Student: The target is a CRAL/TRIO N-terminal domain-containing protein from Culicinae mosquitoes, possibly just one domain of it: MKQSYVCCLSEPCYEHAEKYLGETSIARSEGLAALVQWMEEEQPSLRMHKDIRYLVYFLRTTKYDVDKAKQKIVKYCKIRSTRIEWFQNRDPYLPEIQELLDIGVFLPLKEKDICNRQVVIIRTAAHNPKYHAQDNVFKVDKMILDLLLYLDETISIYGIVAVFDMKNVTLNHALQLPPSLVKR

The starting design is a 64-residue minibinder: MSDDDDEETRKRAIRAKLKLAKKGKSLVMPMDGLDEDDVEVEVSDDFSDDDKAALAAWMGLFLM

Modelled complex:
Amino acid sequence: MKQSYVCCLSEPCYEHAEKYLGETSIARSEGLAALVQWMEEEQPSLRMHKDIRYLVYFLRTTKYDVDKAKQKIVKYCKIRSTRIEWFQNRDPYLPEIQELLDIGVFLPLKEKDICNRQVVIIRTAAHNPKYHAQDNVFKVDKMILDLLLYLDETISIYGIVAVFDMKNVTLNHALQLPPSLVKR
Amino acid sequence: MSDDDDEETRKRAIRAKLKLAKKGKSLVMPMDGLDEDDVEVEVSDDFSDDDKAALAAWMGLFLM
């Protein structure tokens, strides 16, 4: 079943998308057609939602550079298939996930900043490394970020400001890193 | 890229985080339009470019 994009952006948001991202009606339709054709002909094994809004998201994050959007889609799918500890079994009712949600390790603010960007506070020392695995902290962060992006399309247009609160970070917090910070 | 380069990046990130914690400072990562190519880590001049790159690699894990 094919979907078409229905633009529900306010006029100021639409003007911002055009001015800074190059999003015109023509750029969007041509970019979407190119991505759909590329996925069908050259990447039929990609595992991602084929929701038109996800494709628009990738076009926006690359300022409608279709080749960069393709690269970003491939990277996105690779990360989601290899980092299963962050992206599978994402049940918010699991006790370990509920505890981290209650602690507030990743806090989106209600109000945008002066540039209309979504502000998120990442409270790096809010969890206890003795009891909370870093992979579960990342899983919670990804669950919240995915929900924000789903609920508020304007985030893909204006962007995010991530504020990492480093107060009370201990050696044990600092040692909680994945085996490699650079993916291969 | 070698395992030694990854380990050096990890060590730089650990050291930089502890330095920020001791100073009571936050890290700010603005990302206009979610463009990861236009990301800058806003931190004081006390950090080398290599330290900033290590912090950015760690911070990017949160927004991946």
């Amino acid at each position: 079943m094919k979907q078409s994009y229905v633009c529900c952006l306010s006029e100021p948001c639409y003007e911002h998308a055009e001015k800074y991202l190059g999003e015109t009606s023509i750029a969007r339709s041509e970019g979407l057609a190119a991505l759909v054709q590329w996925m069908e002909e050259e990447q039929p094994s990609l595992r991602m939602h084929k929701d038109i809004r996800y494709l628009v998201y990738f076009l926006r994050t690359t300022k409608y550079d279709v080749d960069k959007a393709k690269q970003k889609i491939v990277k996105y799918c690779k990360i989601r298939s290899t980092r299963i500890e962050w992206f599978q079994n994402r049940d918010p009712y699991l006790p370990e996930i509920q505890e981290l949600l209650d602690i507030g390790v990743f806090l989106p603010l209600k109000e945008k900043d002066i540039c209309n960007r979504q502000v998120v506070i990442i409270r790096t020392a809010a969890h206890n490394p003795k009891y909370h695995a870093q992979d579960n902290v990342f899983k919670v962060d990804k669950m919240i970020l995915d929900l924000l992006l789903y609920l508020d399309e304007t985030i893909s247009i204006y962007g995010i400001v991530a504020v990492f609160d480093m107060k009370n970070v201990t050696l044990n917090h600092a040692l909680q890193l994945p085996p490699s910070l650079v993916k291969r | 890229m070698s395992d030694d380069d990854d380990e050096e990046t990890r060590k730089r990130a650990i050291r930089a985080k502890l330095k920020l914690a001791k100073k009571g400072k936050s890290l700010v990562m603005p990302m206009d339009g979610l463009d990861e190519d236009d990301v800058e880590v806003e931190v004081s001049d006390d950090f080398s470019d290599d330290d900033k790159a290590a912090l950015a690699a760690w911070m990017g894990l949160f927004l991946m």

Where do they meet?

Tutor: The binder's strand pairs with the target's strand at I160, A162 and F164. Its first helix lies along the target from M166 to L181, and its second reaches toward target I122, F138 and K142. All structures and binding changes here are computational predictions, not observations. Each step makes swaps in the parent, the best binder so far, and the residues they touch are the target's.

Student: Step one is L27A. This strand leucine rests against target M166 and shares a backbone hydrogen bond with F164. What happens?

Tutor: It is predicted to weaken binding greatly, leaving no reliable bound arrangement. Alanine can make the same backbone bond, so the missing hydrophobic bulk is the likely cause.

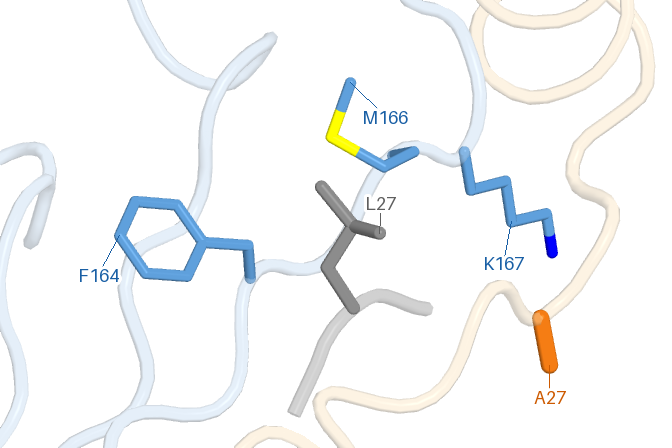
L27A overlaid on the parent's pose near target F164, M166 and K167, with the old side chain gray, the new one orange and target residues blue. Throughout, dashed lines are the polar contacts of just the one model drawn; some don't hold up in repeat predictions, and the text doesn't count them.

Student: What about L27I, L34M and M64T? Loop residue L34 sits against target Y57, I155, S156, G159 and I160, and terminal M64 against I79 and W86.

Tutor: Together they are predicted to strengthen binding, and this becomes the parent. I27 keeps the leucine's contacts, M34 keeps all but S156, and T64 trades its packing for a hydrogen bond to target K142. Hydrophobic bulk survives at 27 and 34, but no single swap can be credited.

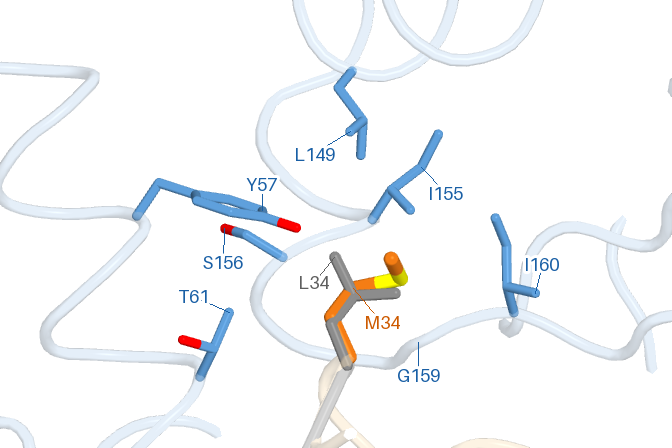
L34M among target Y57, I155, G159 and I160.

Student: Next come D6L, S26V and G33L. D6, in the first helix, hydrogen-bonds to target S180 and the backbone of L181 and V182. In the loops, S26 grazes V163 to D165, and G33 bonds backbone to backbone with Y158.

Tutor: Expect a far weaker binder, which the prediction cannot place with confidence. Leucine cannot make the aspartate's side-chain hydrogen bonds, though either loop swap may also contribute.

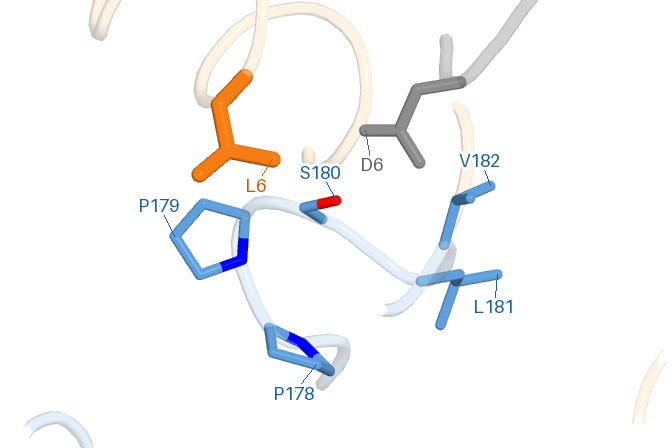
D6L overlaid on the parent's pose beside target S180, L181 and V182.

Student: And A21K, L61E and T64M? Binder A21 touches target V169, and T64 bonds to K142. L61, in the second helix, contacts F138, P178 and L181, with a backbone bond to K142.

Tutor: The set is predicted to destabilize the complex severely, and no dependable pose emerges. Two swaps put charges against nonpolar surfaces, where shedding their water is probably costly.

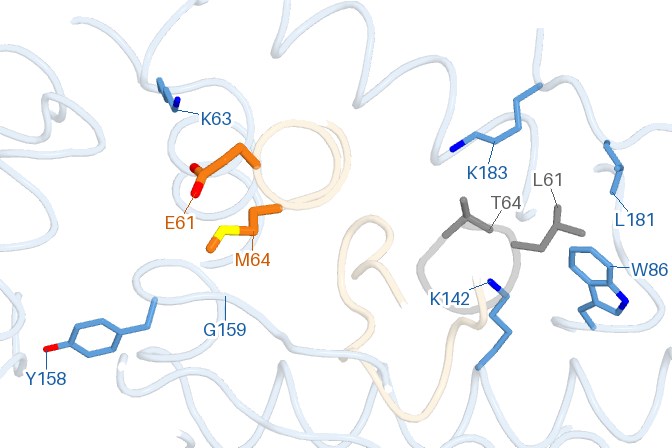
L61E and T64M overlaid on the parent's pose near target W86, K142 and L181.

Student: How do K17R, M29P and M59R fare? Helical K17 lies on target M166 and A174, bonding to the latter's backbone. M29 pairs with A162, and M59, in the second helix, leans on F164.

Tutor: They are predicted to be very harmful, with the pose left uncertain. Proline lacks the amide hydrogen used in strand pairing, and arginine brings charge to a hydrophobic contact. Either might be responsible.

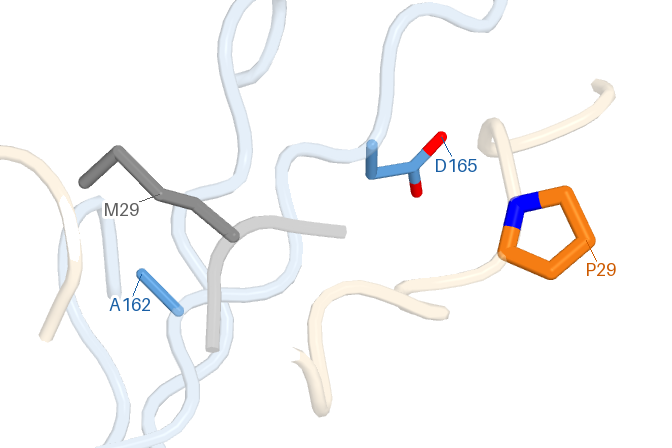
M29P overlaid on the parent's pose near target A162 and D165.

Student: Then L20V, K25V and L61Y? Helical L20 contacts target M166, loop residue K25 brushes F164 and M166, and L61 still sits against F138, P178 and L181.

Tutor: Predicted binding weakens sharply, again without a trustworthy pose. Valine is shorter and less suited to a helix than leucine, and tyrosine may crowd position 61, but these effects cannot be separated.

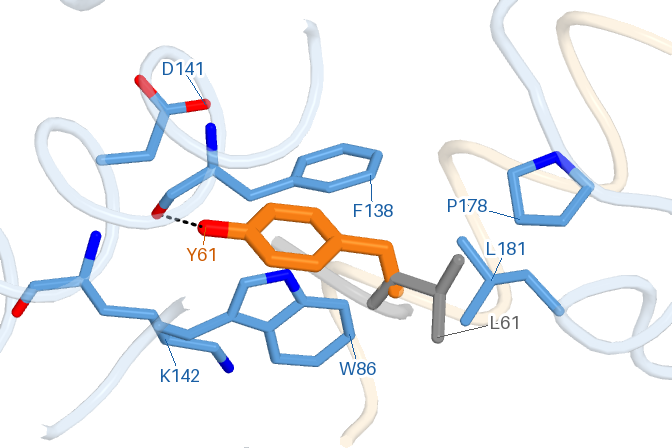
L61Y near target F138, K142, P178 and L181.

Student: What does D32P do alone? That strand aspartate forms a salt bridge with target R117.

Tutor: In this parent it is predicted to be very harmful. The binder shifts, the proline only skims target T61, and binder G33 loses its backbone bond to Y158. Proline may distort the neighbouring loop as well as removing the charge.

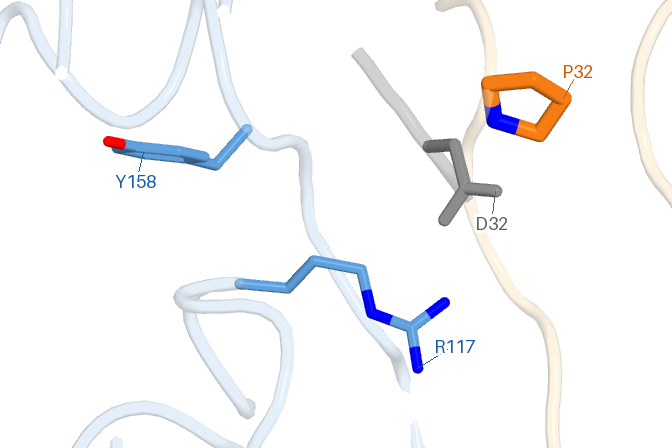
D32P near target R117 and Y158.

Student: And I27A, where the isoleucine pairs with target F164 and covers M166?

Tutor: A much weaker binder is expected, with no convincing placement. Alanine now fares badly against both leucine and isoleucine, suggesting that this position needs a sizeable hydrophobic side chain.

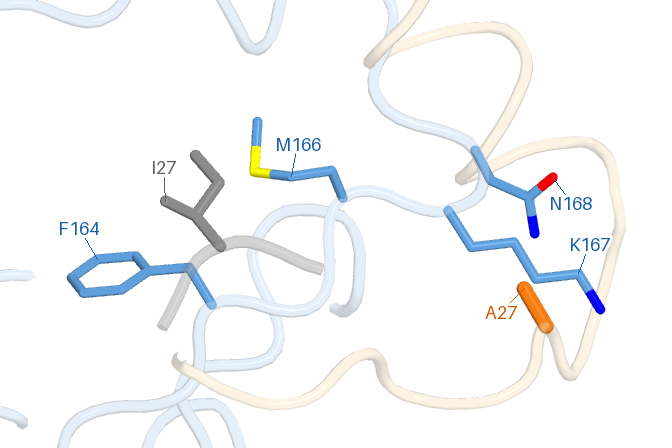
I27A overlaid on the parent's pose near target F164 and M166.

Student: Now D3E, K25Q and G33N. Binder D3 has no lasting target contact, K25 brushes F164 and M166, and G33 has its backbone bond to Y158.

Tutor: These are predicted to stabilize the complex, so all three carry forward. N33 keeps that bond, touches target L21 and hydrogen-bonds to the backbone of R60 and T61. Binder M34 also reaches L149. E3 and Q25 touch little or nothing, so a better-anchored loop is a plausible, though unisolated, explanation.

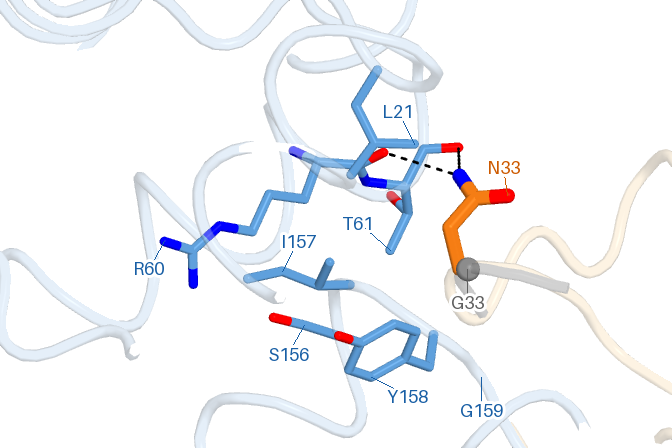
G33N among target L21, R60, T61 and Y158.

Student: What about K17M? The lysine lies across target M166 and A174 and bonds to the A174 backbone.

Tutor: It is predicted to strengthen binding greatly, and it joins the parent. Methionine keeps both packing contacts without the hydrogen bond, while binder R10 gains a bond to the backbone of target L175. This nonpolar patch probably prefers a long side chain with no charge to bury.

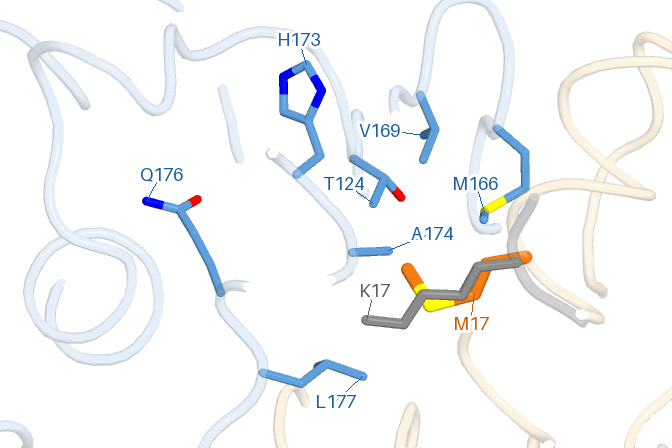
K17M beside target M166, V169 and A174.

Student: Consider L18M, M59F and F62L. Binder L18 touches target T170 and L171, M59 touches F164, and F62 nestles among I122, F138 and F164.

Tutor: That combination is expected to be a weaker binder. M18 and F59 keep the same partners, while L62 loses F138 and picks up F106, D141 and a backbone bond to K142. Binder R10 and L61 both lose hold of target P178. The hydrophobic fit may be poorer, though the contacts single out no swap.

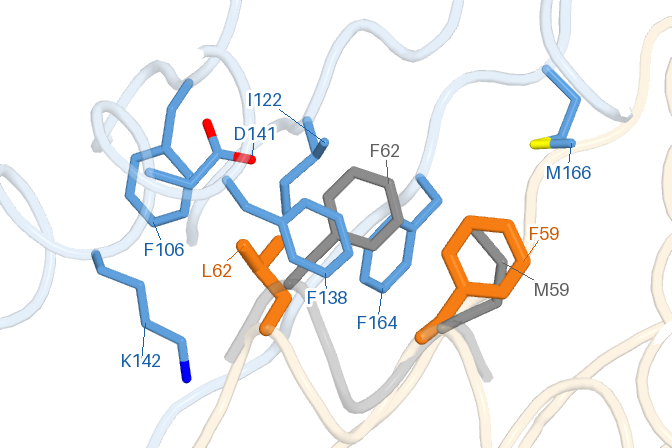
F62L and M59F near target F106, I122, F138 and F164.

Student: How about M29L, M31F and N33Q? M29 pairs with target A162 and touches F164, and M31 pairs with I160. N33 contacts target L21 and bonds to the R60 and Y158 backbones.

Tutor: They are predicted to destabilize the complex badly. The strand pairing survives, and F31 adds packing against I160 and A162, but Q33 loses the asparagine's contacts and merely grazes K63. Glutamine may be too long there, or the new ring may displace the loop.

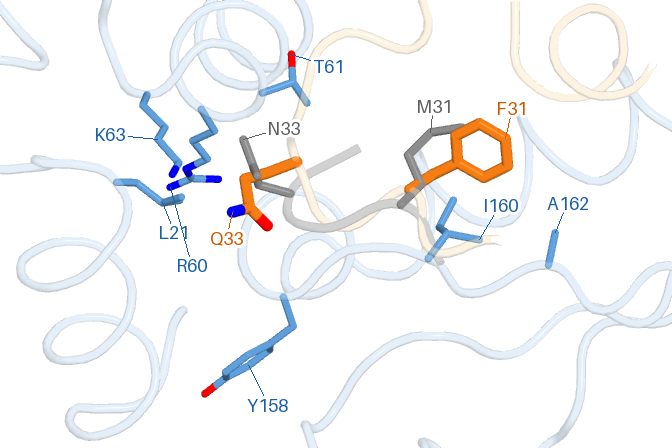
N33Q and M31F near target R60, Y158, I160 and A162.

Student: And E36L? This loop glutamate makes a salt bridge with target K75.

Tutor: It is predicted to be harmless, with no gain to carry forward. The leucine has only a glancing contact with K72. The bridge probably contributes little, as is common for charge pairs exposed to water.

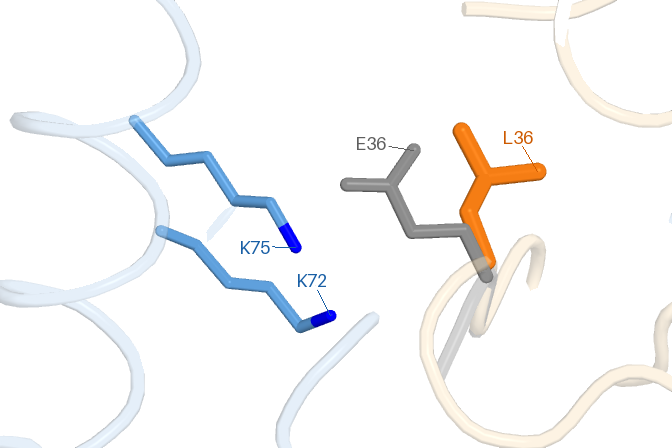
E36L beside target K72 and K75.

Student: What follows from R10E, Q25R and F62Y? Helical R10 bonds to the backbone of target L175, L177 and P178 and touches P179. Q25 brushes M166, and F62 contacts I122, F138 and F164.

Tutor: They are predicted to weaken binding markedly. E10 keeps only P179, and binder D6 loses its grip on S180 and L181. R25 makes little contact, while Y62 keeps its packing and bonds to Q134. Glutamate cannot donate hydrogen bonds to backbone carbonyls as arginine does, making R10E the leading suspect.

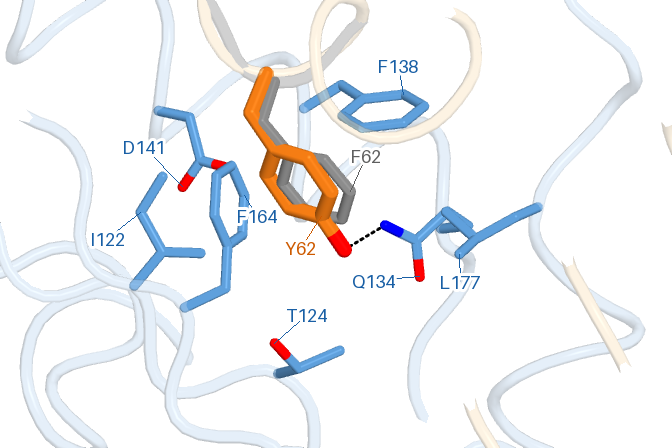
F62Y among target I122, Q134, F138 and F164.

Student: Suppose F62Y comes with I27L and T64M. F62 has those same neighbours, I27 contacts target F164 and M166, and T64 now only skims F87 and K142.

Tutor: Predicted binding is essentially unchanged, so the parent stays. Y62 again bonds to Q134, L27 keeps F164 but not M166, and M64 reaches I79 and W86. Tyrosine seems tolerable at 62, which points toward the other two swaps in the previous step.

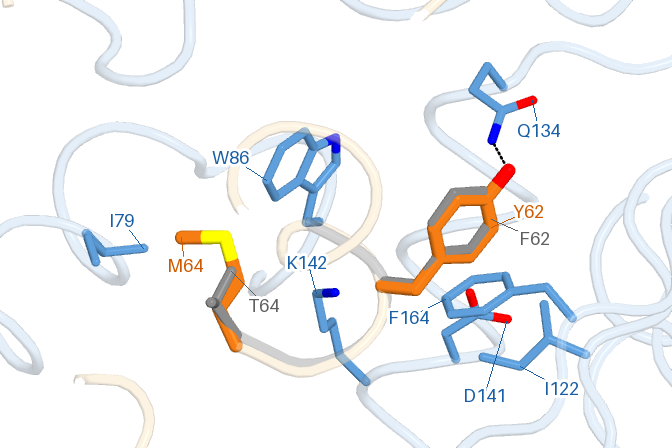
F62Y and T64M near target I79, W86, Q134 and F164.

Student: What does M29L do by itself, where methionine pairs with target A162 and touches F164?

Tutor: This swap is predicted to be harmless, without displacing the parent. Leucine keeps both contacts, probably because it offers similar hydrophobic bulk. The earlier loss alongside M31F and N33Q therefore more likely involves those swaps.

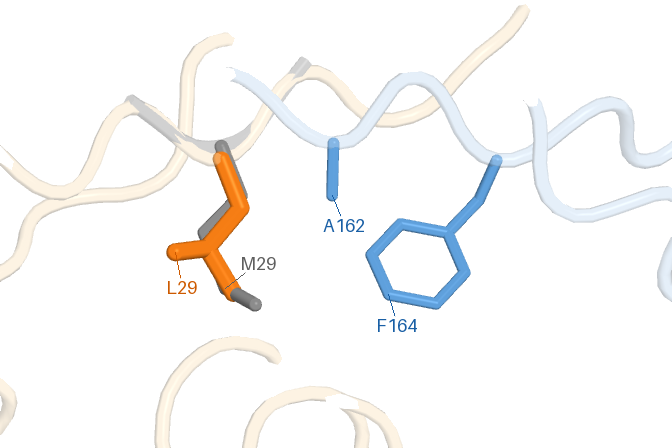
M29L beside target A162 and F164.

Student: And D32P in the current parent, where the aspartate still bridges to target R117?

Tutor: Here it is predicted to leave binding about the same, and it is not kept. Proline rests against R117, and binder N33 retains its bond to Y158. The salt bridge thus looks dispensable in this background. Perhaps N33 steadies the loop better than glycine, but the two parents differ elsewhere too.

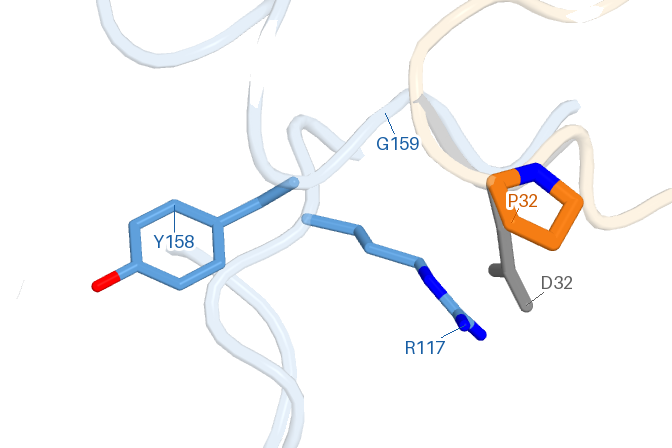
D32P near target R117, Y158 and G159.

Student: What about M29L with D32V and T64K? M29 contacts target A162 and F164, D32 bridges to R117, and T64 skims F87 and K142.

Tutor: This is expected to be a much weaker binder. L29 loses its strand bond, V32 only grazes I160, and binder N33 loses its bond to R60. K64 touches I79 and makes a backbone bond to K142. Since M29L alone is tolerated, D32V, T64K or the combination probably loosens the strand.

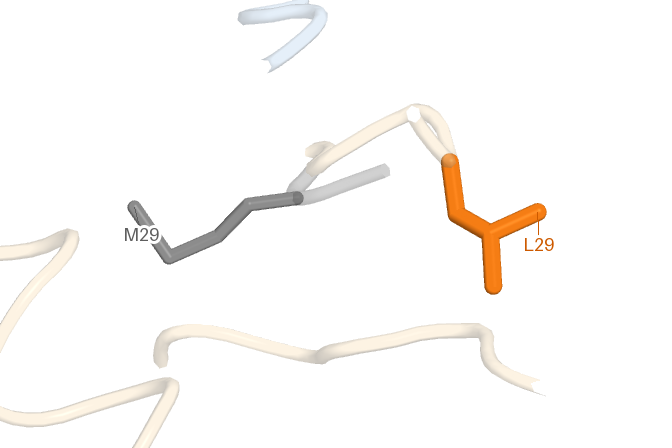
M29L with the parent overlaid on the new pose, and no target residue close enough to be drawn.

Student: So which design comes out best?

Tutor: The one carrying D3E, K17M, K25Q, L27I, G33N, L34M and M64T. It has a confidently modelled interface and is expected to be a far stronger binder than the start: MSEDDDEETRKRAIRAMLKLAKKGQSIVMPMDNMDEDDVEVEVSDDFSDDDKAALAAWMGLFLT

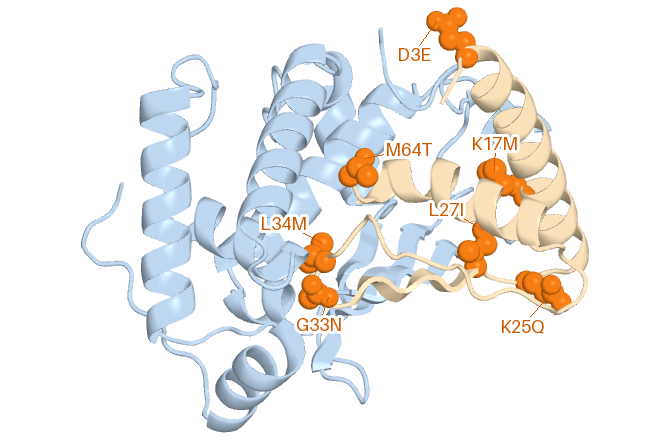
The final complex, with the target pale blue, the binder pale orange and side chains that differ from the start as orange spheres.

Student: What does this target want from a binder?

Tutor: The predictions favor a strand paired with target F164, A162 and I160 through binder positions 27, 29 and 31, with isoleucine or leucine at 27 and methionine or leucine at 29. They clearly favor methionine over lysine at 17, against target M166 and A174.

Evidence from combined swaps is less certain. It supports binder D6 and R10 for hydrogen bonds to the target backbone between L175 and L181, asparagine at 33, methionine at 34, leucine at 61 and an aromatic ring at 62. The salt bridge from binder E36 seems optional, and the one from D32 can be spared in some settings.

Above all, the predictions argue against alanine at 27. More tentatively, avoid charges on the nonpolar contacts, proline at 29, glutamate at 10 and side chains larger than asparagine at 33.